The surface this binder covers is mostly helical, running from a small hydrophobic patch across an acidic stretch to a proline-containing loop and the leucine-rich helix beyond it. It belongs to an HTH merR-type domain-containing protein from Nocardiaceae.

Target sequence: MGGTVRIGELSRITGASPRMLRHYENAGVLVPGRDANGYRHYRAEDIETVEDIRCLLASGLSLSEAHTMLHIVCGAPQTATDHDRAAVLAQLDERTRQLDTAIDRLRTEKANLLKLRAEVDAS

The starting design is an 88-residue minibinder that meets this surface with its second and third helices: MDEEKAKKLIKKLKELKKEIEEIAESDEDPITKFKKVKKLSLIVYILIIKLIMVAGGDPEIRAIVDKIYNKVVKIKKKLRDKILEELQ

Co-folded model of the target and the binder:
Amino acid sequence: MGGTVRIGELSRITGASPRMLRHYENAGVLVPGRDANGYRHYRAEDIETVEDIRCLLASGLSLSEAHTMLHIVCGAPQTATDHDRAAVLAQLDERTRQLDTAIDRLRTEKANLLKLRAEVDAS
Amino acid sequence: MDEEKAKKLIKKLKELKKEIEEIAESDEDPITKFKKVKKLSLIVYILIIKLIMVAGGDPEIRAIVDKIYNKVVKIKKKLRDKILEELQ
């Protein structure tokens, strides 16, 4: 298990601000323990959990999606059910499709703006 | 079972394991190493999911997966523990 850390130490190690760490806590992703004095403390495993969530978020997943995937992707993927493994891959595929659609929309908006700019320049 | 697809995934998994081992042995500080290893570990775990889906219950494939998984977990734990020790 190793030692415990306070919110400031967890923030420094992971790069997640204390506000963001409280956001993860409120979303149920991170569950702090309490010491004898009632202060929040986090376990060594929470360092890994926070880093896993941040890696998934950096890959374009929402916090809700990352939370759903956490136990399967970042735990023990070889012991998960076939159903759960298929669900992870399907979720990644769906997010990719959503991002592709958003990219296509932005490309269209940019093309329309460049066309408008060209019309202005020709005037 | 798609043996060609499984072989490709195993090769990529072994390459990532080697990269993780090299980062762990590098001169970088423990927090930097940990972050790099966690990023690559995410890819490893997703590829393990894909490999198991392709190979099913093949015991030789599962043994390979278990070896890679256990090595990555051990490296992550060592880096995490080193970070905690340096907080002292």

All structures here are computed, so every effect on binding is a prediction rather than a measurement. Each mutant is made from the working design, the best one so far. Replaced residues always belong to the binder, and the partners they touch belong to the target.

The first mutant changes Ile31 to Val, Phe34 to Tyr and Arg62 to Leu. Ile31 touches the target's Ile13, Phe34 covers Ile47, Glu48 and Glu51, and Arg62 lies near the similarly charged Arg85. Introducing these replacements sharply decreases predicted affinity. No reliable bound arrangement emerges, so contacts cannot explain the loss.

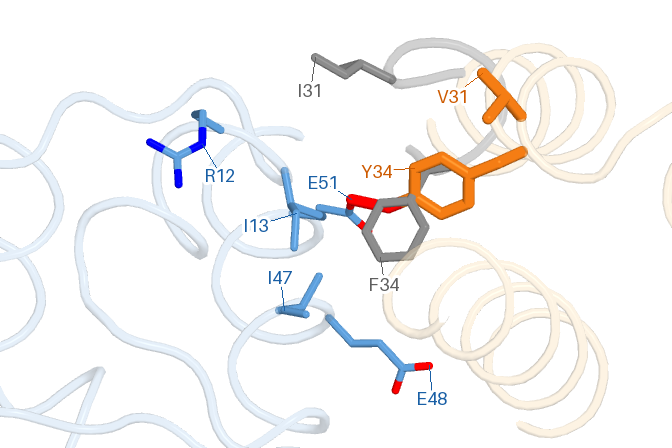
Phe34 to Tyr and Ile31 to Val, with old side chains gray, new ones orange, and target residues including Ile13, Ile47 and Glu51 blue. Throughout, dashed lines are the polar contacts of just the one model drawn; the description keeps to bonds found in a majority of the models.

Next come Leu42 to Phe and Tyr69 to Thr. Leu42 rests against target Cys55 and Leu56, while Tyr69 lines the loop from Ala76 to Gln78 and hydrogen-bonds to the Gly75 backbone. I'd call this pair a loser for predicted binding. Phe42 keeps only Leu56, Thr69 just grazes Gln78, and binder Lys38 loses its salt bridge to Glu48. Threonine is probably too short to span the loop.

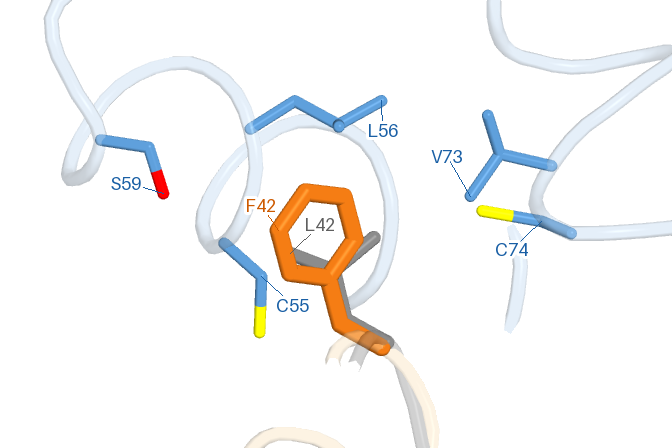
Leu42 to Phe near target Cys55, Leu56 and Val73.

Another mutant takes Ile31 to Trp, beside target Ile13, and Lys38 to Tyr, where the lysine touches Glu51 and forms salt bridges with Glu48 and Asp52. Should the binder carry both, its affinity is expected to fall steeply. Its placement becomes uncertain, though lost charge pairing or crowding at position 31 could be responsible.

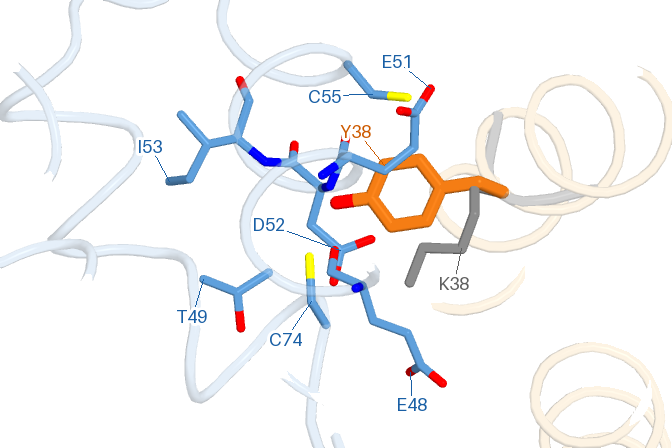
Lys38 to Tyr, overlaid on the earlier pose, near target Glu48, Glu51 and Asp52.

Now consider Tyr45 to Asn with Arg80 to Ile. Tyr45 touches target Val73, Cys74 and Pro77, and Arg80 touches Ala44 and forms a salt bridge with Glu48. With the working design as the baseline, the pair raises predicted affinity, and both are carried forward. Asn45 stays against Pro77 and hydrogen-bonds to the Val73 backbone, while Ile80 touches Ala44 and Glu48 without the salt bridge. The new backbone bond may help, but either replacement could drive the gain.

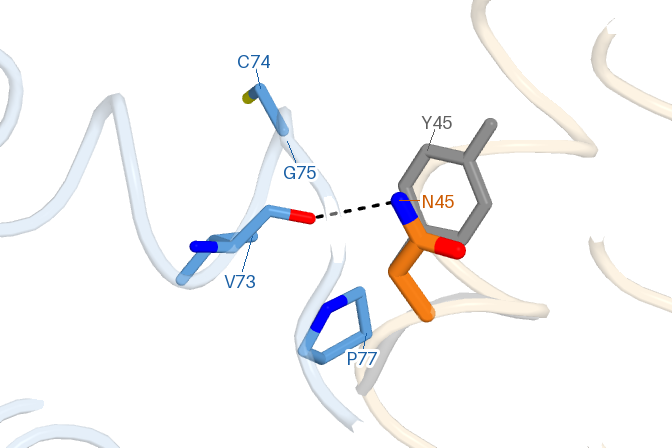
Tyr45 to Asn beside target Val73, Cys74 and Pro77.

Lys35 to Ile and Ile80 to Leu alter a lysine lying against target Thr14 and Glu51 and the new isoleucine by Ala44 and Glu48. Here's the takeaway: predicted binding deteriorates. Ile35 loses Thr14, although Leu80 adds Ile47. A purely hydrophobic side chain may suit the polar surroundings of position 35 poorly.

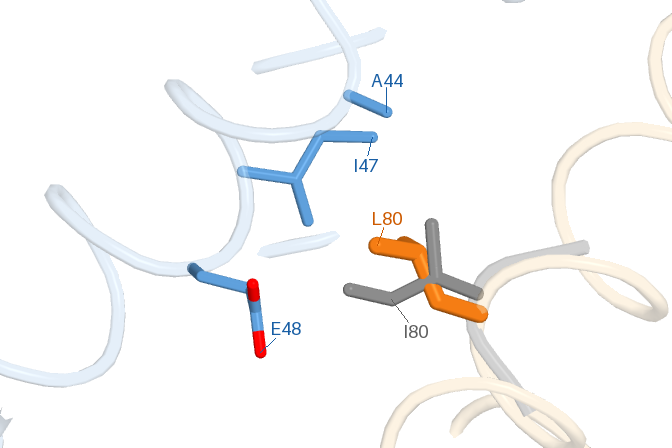
Ile80 to Leu beside target Ala44, Ile47 and Glu48.

The next mutant combines Phe34 to Asn, Lys50 to Leu and Asp66 to Asn. Phe34 covers target Ile47 and the neighboring glutamates, Lys50 touches Leu89, and Asp66 skims Gln78. Introducing the trio greatly decreases modeled affinity. The complex is too uncertain to read, but removing an aromatic ring from the interface is a plausible cost.

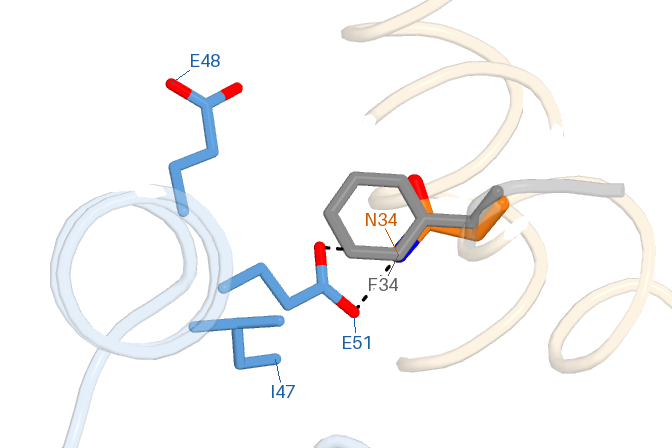
Phe34 to Asn near target Ile47, Glu48 and Glu51.

Lys38 to Trp, Ile52 to Leu and Tyr69 to Trp arrive together. Lys38 pairs with target Glu48 and Asp52, Ile52 touches Gln78 and Arg85, and Tyr69 lines the loop. I'd call this set a predicted winner, and all three join the working design. Trp38 lies across Glu48, Glu51 and Asp52, hydrogen-bonding to Asp52. Leu52 keeps the same partners, Trp69 preserves the Gly75 backbone bond, and binder Phe34 now reaches Ile13. Tryptophan may suit both sites because it combines a broad face with a hydrogen-bond donor, though no replacement is tested alone.

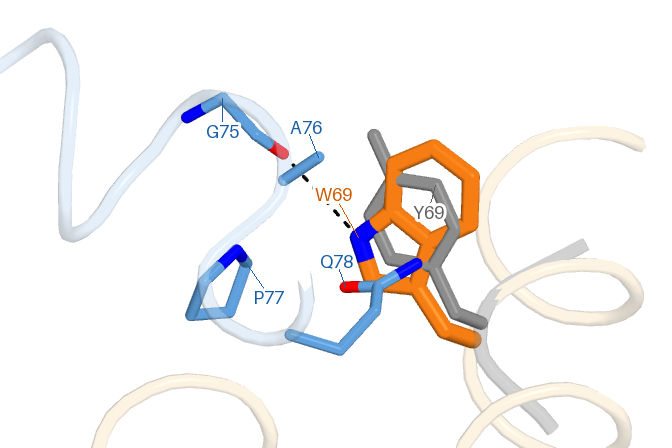
Tyr69 to Trp along target Gly75, Ala76, Pro77 and Gln78.

What about Phe34 to His with Trp38 to Tyr? Phe34 now touches target Ile13, Ile47 and Glu51, and Trp38 covers the acidic stretch. Should the binder carry these, its computed affinity will drop sharply. His34 keeps only Glu51, and Tyr38 touches the same acids without bonding to Asp52. Losing both hydrophobic cover and that bond probably loosens this end of the interface.

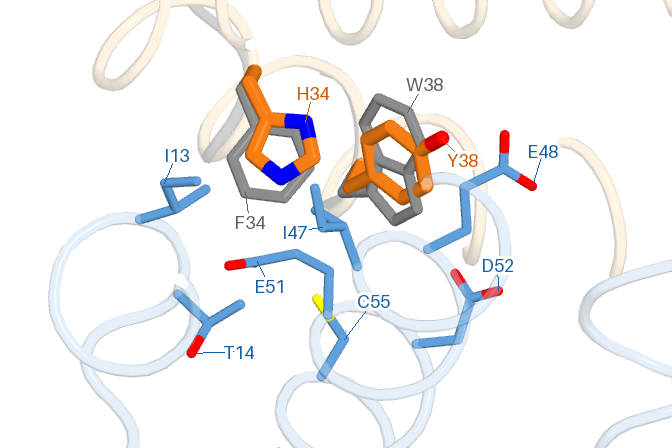
Trp38 to Tyr and Phe34 to His near target Ile13, Ile47, Glu51 and Asp52.

Lys35 to His is paired with Lys77 to Arg. Lys35 bonds to the target's Thr14 backbone and touches Glu51 but sits near positive Arg54, while Lys77 only brushes Glu48. Against the working design, the pair keeps predicted affinity near baseline and is not adopted. His35 hydrogen-bonds to Glu51 and the Ile13 backbone, and Arg77 finds no lasting partner. One set of polar contacts seems to substitute for another.

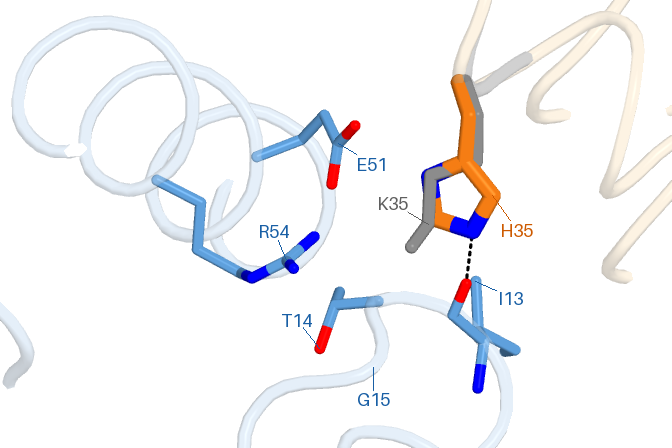
Lys35 to His near target Ile13, Thr14, Glu51 and Arg54.

Farther along the second helix are Lys50 to Phe and Leu52 to Asn. Lys50 touches target Leu89, and Leu52 lies against Gln78 and Arg85. The takeaway is that modeled binding deteriorates badly. Phe50 adds Val88 and Leu92, and Asn52 trades its packing for a bond to the Gln78 backbone. Meanwhile binder Ile46 loses Val73 and Leu92, and binder Ile49 loses Leu89, suggesting that the new contacts displace more useful ones.

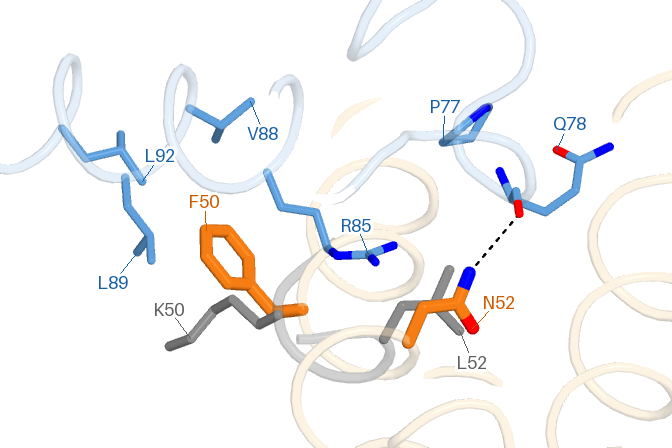
Lys50 to Phe and Leu52 to Asn near target Gln78, Arg85, Leu89 and Leu92.

Then come Asn45 to Trp, Ile49 to Asp and Ile80 to Met. Asn45 bonds to target Val73, Ile49 nestles among Val73, Pro77, Arg85 and Leu89, and Ile80 touches Ala44, Ile47 and Glu48. Introducing these replacements cuts predicted affinity severely. No dependable pose remains, perhaps because a charge enters a largely hydrophobic site while a bulky ring crowds in nearby.

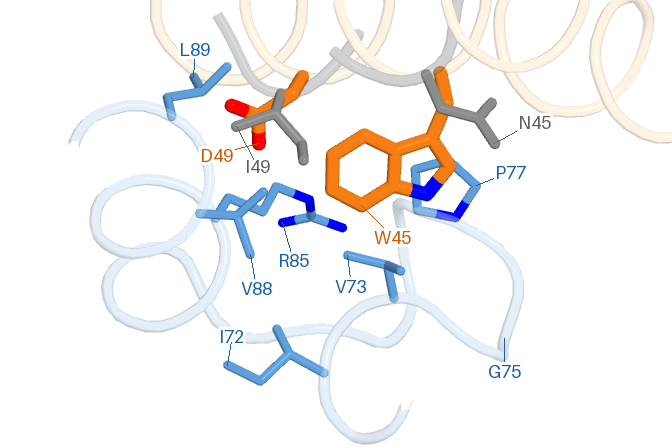
Asn45 to Trp and Ile49 to Asp near target Val73, Pro77, Arg85 and Leu89.

Lys35 to Asn and Leu42 to Ala shorten the side chain beside target Thr14 and Glu51 and the one against Cys55 and Leu56. I'd call this mutant a heavy loser for predicted binding. The binder cannot be placed with confidence, although alanine could plausibly leave a gap in the middle of the interface.

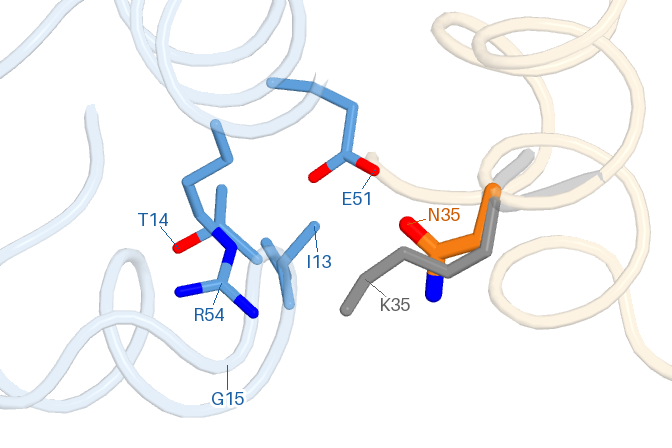
Lys35 to Asn, overlaid on the earlier pose, near target Thr14, Glu51 and Arg54.

The same positions grow with Lys35 to Arg and Leu42 to Trp, joined by Ile49 to Trp in the site between target Val73 and Leu89. Should the binder carry all three, its affinity is predicted to plunge. Arg35 bonds to the Arg12 and Ile13 backbones, Trp42 to Asp52, and Trp49 to the Pro77 backbone, with both rings reaching target Met69. Yet binder Trp69 loses its Gly75 bond, and binder Ile46 loses Val73. The added bulk may disturb the existing fit.

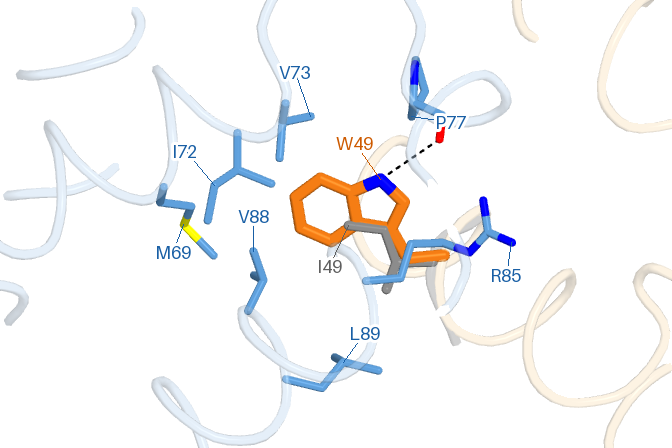
Ile49 to Trp among target Met69, Val73, Pro77, Arg85 and Val88.

Met53 to Ile comes with Ile80 to Asn. Met53 touches target Arg85 and Ala86, and Ile80 meets Ala44, Ile47 and Glu48. Relative to the working design, the pair lowers computed affinity. Ile53 exchanges Ala86 for Leu89, while Asn80 hydrogen-bonds to Glu48 but gives up Ala44 and Ile47. That lost packing may matter more than the contacts binder Leu87 gains with Val5, Glu9 and Ile13.

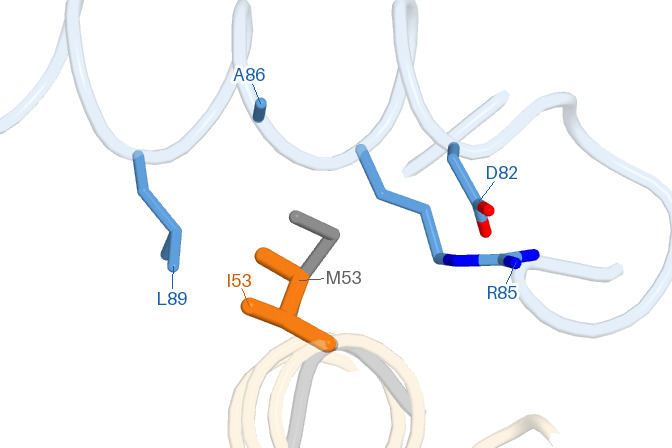
Met53 to Ile near target Arg85, Ala86 and Leu89.

On the third helix, the next mutant changes Arg62 to Asn and Ile83 to Trp. Arg62 bonds to the target's Gln78 backbone near Arg85, and Ile83 touches Ile13. Introducing the pair strongly decreases predicted affinity. With no trustworthy pose the cause is unclear, but any relief of charge repulsion is apparently outweighed.

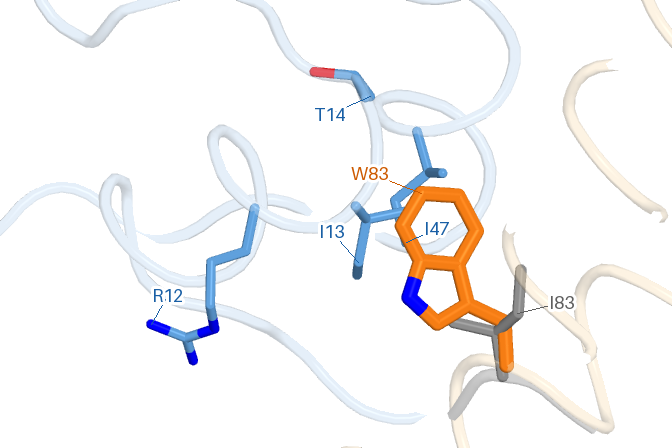
Ile83 to Trp, overlaid on the earlier pose, near target Arg12, Ile13 and Ile47.

Now take Trp38 to Tyr, Lys39 to Ala and Trp69 to Tyr. The tryptophans bond to target Asp52 and Gly75 respectively, and Lys39 grazes Cys55. I'd call this a predicted loser by a wide margin. Ala39 still grazes Cys55 and both tyrosines keep their neighbors, but Tyr38 bonds to Glu48 instead, Tyr69 lacks the Gly75 bond, and binder Lys35 loses its Thr14 bond. Since Tyr69 makes the Gly75 bond in the starting design, a broader shift in fit may be responsible.

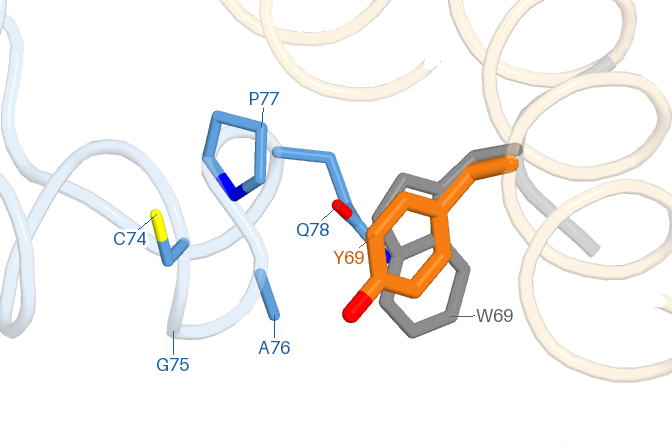
Trp69 to Tyr along target Gly75, Ala76, Pro77 and Gln78.

Phe34 to Tyr and Trp38 to Thr revisit the rings over the target's Ile13, Ile47 and acidic stretch. Should the binder carry them, its modeled affinity will fall. Tyr34 touches Glu48 and Glu51 but neither isoleucine, and Thr38 touches Glu51 and Cys55 with no Asp52 bond. A new salt bridge from binder Lys76 to Asp52 seems insufficient compensation.

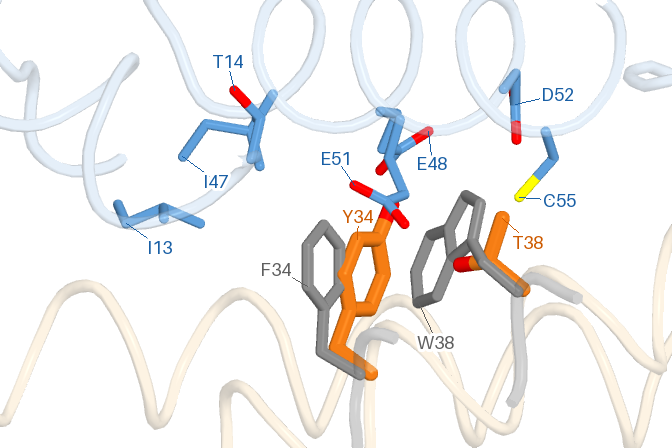
Trp38 to Thr and Phe34 to Tyr near target Ile13, Ile47, Glu51 and Asp52.

Lys76 to Gln and Leu84 to Met change residues at the rim, where Lys76 skims target Asp52 and Leu84 brushes Gly3, Val5, Ala44 and Ile47. With the working design as the baseline, they lower predicted affinity drastically. No convincing complex emerges, and such light contacts do not explain why.

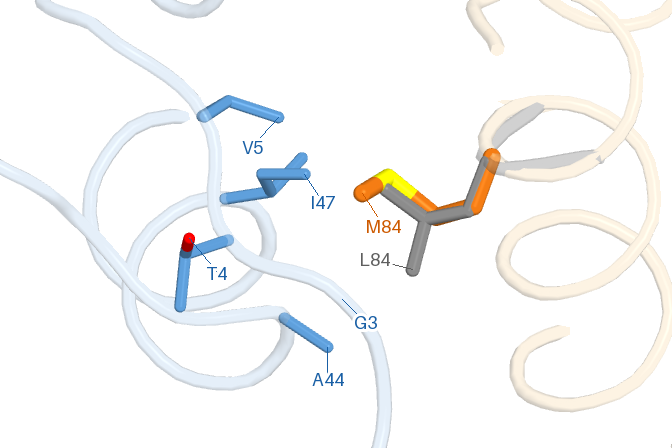
Leu84 to Met, overlaid on the earlier pose, near target Gly3, Val5, Ala44 and Ile47.

The best design overall therefore carries Lys38 to Trp, Tyr45 to Asn, Ile52 to Leu, Tyr69 to Trp and Arg80 to Ile. It is predicted to bind far better than the start, with a confidently modeled interface.

Final sequence: MDEEKAKKLIKKLKELKKEIEEIAESDEDPITKFKKVWKLSLIVNILIIKLLMVAGGDPEIRAIVDKIWNKVVKIKKKLIDKILEELQ

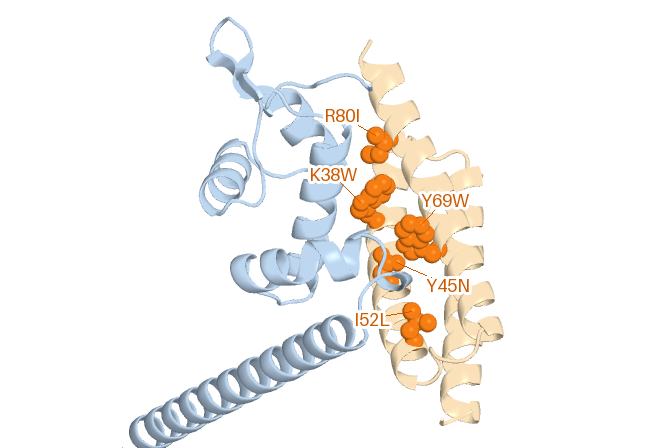
The final complex, with the target pale blue, the binder pale orange, and side chains that differ from the start as orange spheres.

Because every mutant combines replacements, the preferences of single positions remain inferences. Over the target's isoleucine patch and acidic stretch, the predictions favor a binder with a nonpolar ring at 34, tryptophan at 38 to cover the acids and bond to Asp52, and isoleucines at 31, 80 and 83. Position 35 appears to accept lysine or histidine, each reaching the target backbone.

Across the middle and toward the loop, they favor medium-sized hydrophobic side chains at binder positions 42, 46, 49, 52 and 53. Alongside these belong donors to the target backbone: Asn45 to Val73, Trp69 to Gly75 and Arg62 to Gln78.

The predictions disfavor combinations that make position 34 more polar, put tyrosine or threonine at 38, shrink 69, resize Leu42, or bring polar groups to 49, 52 or 80. Large rings at 42, 49 and 50 also appear in poorer designs, so a new contact is best judged alongside the ones it displaces.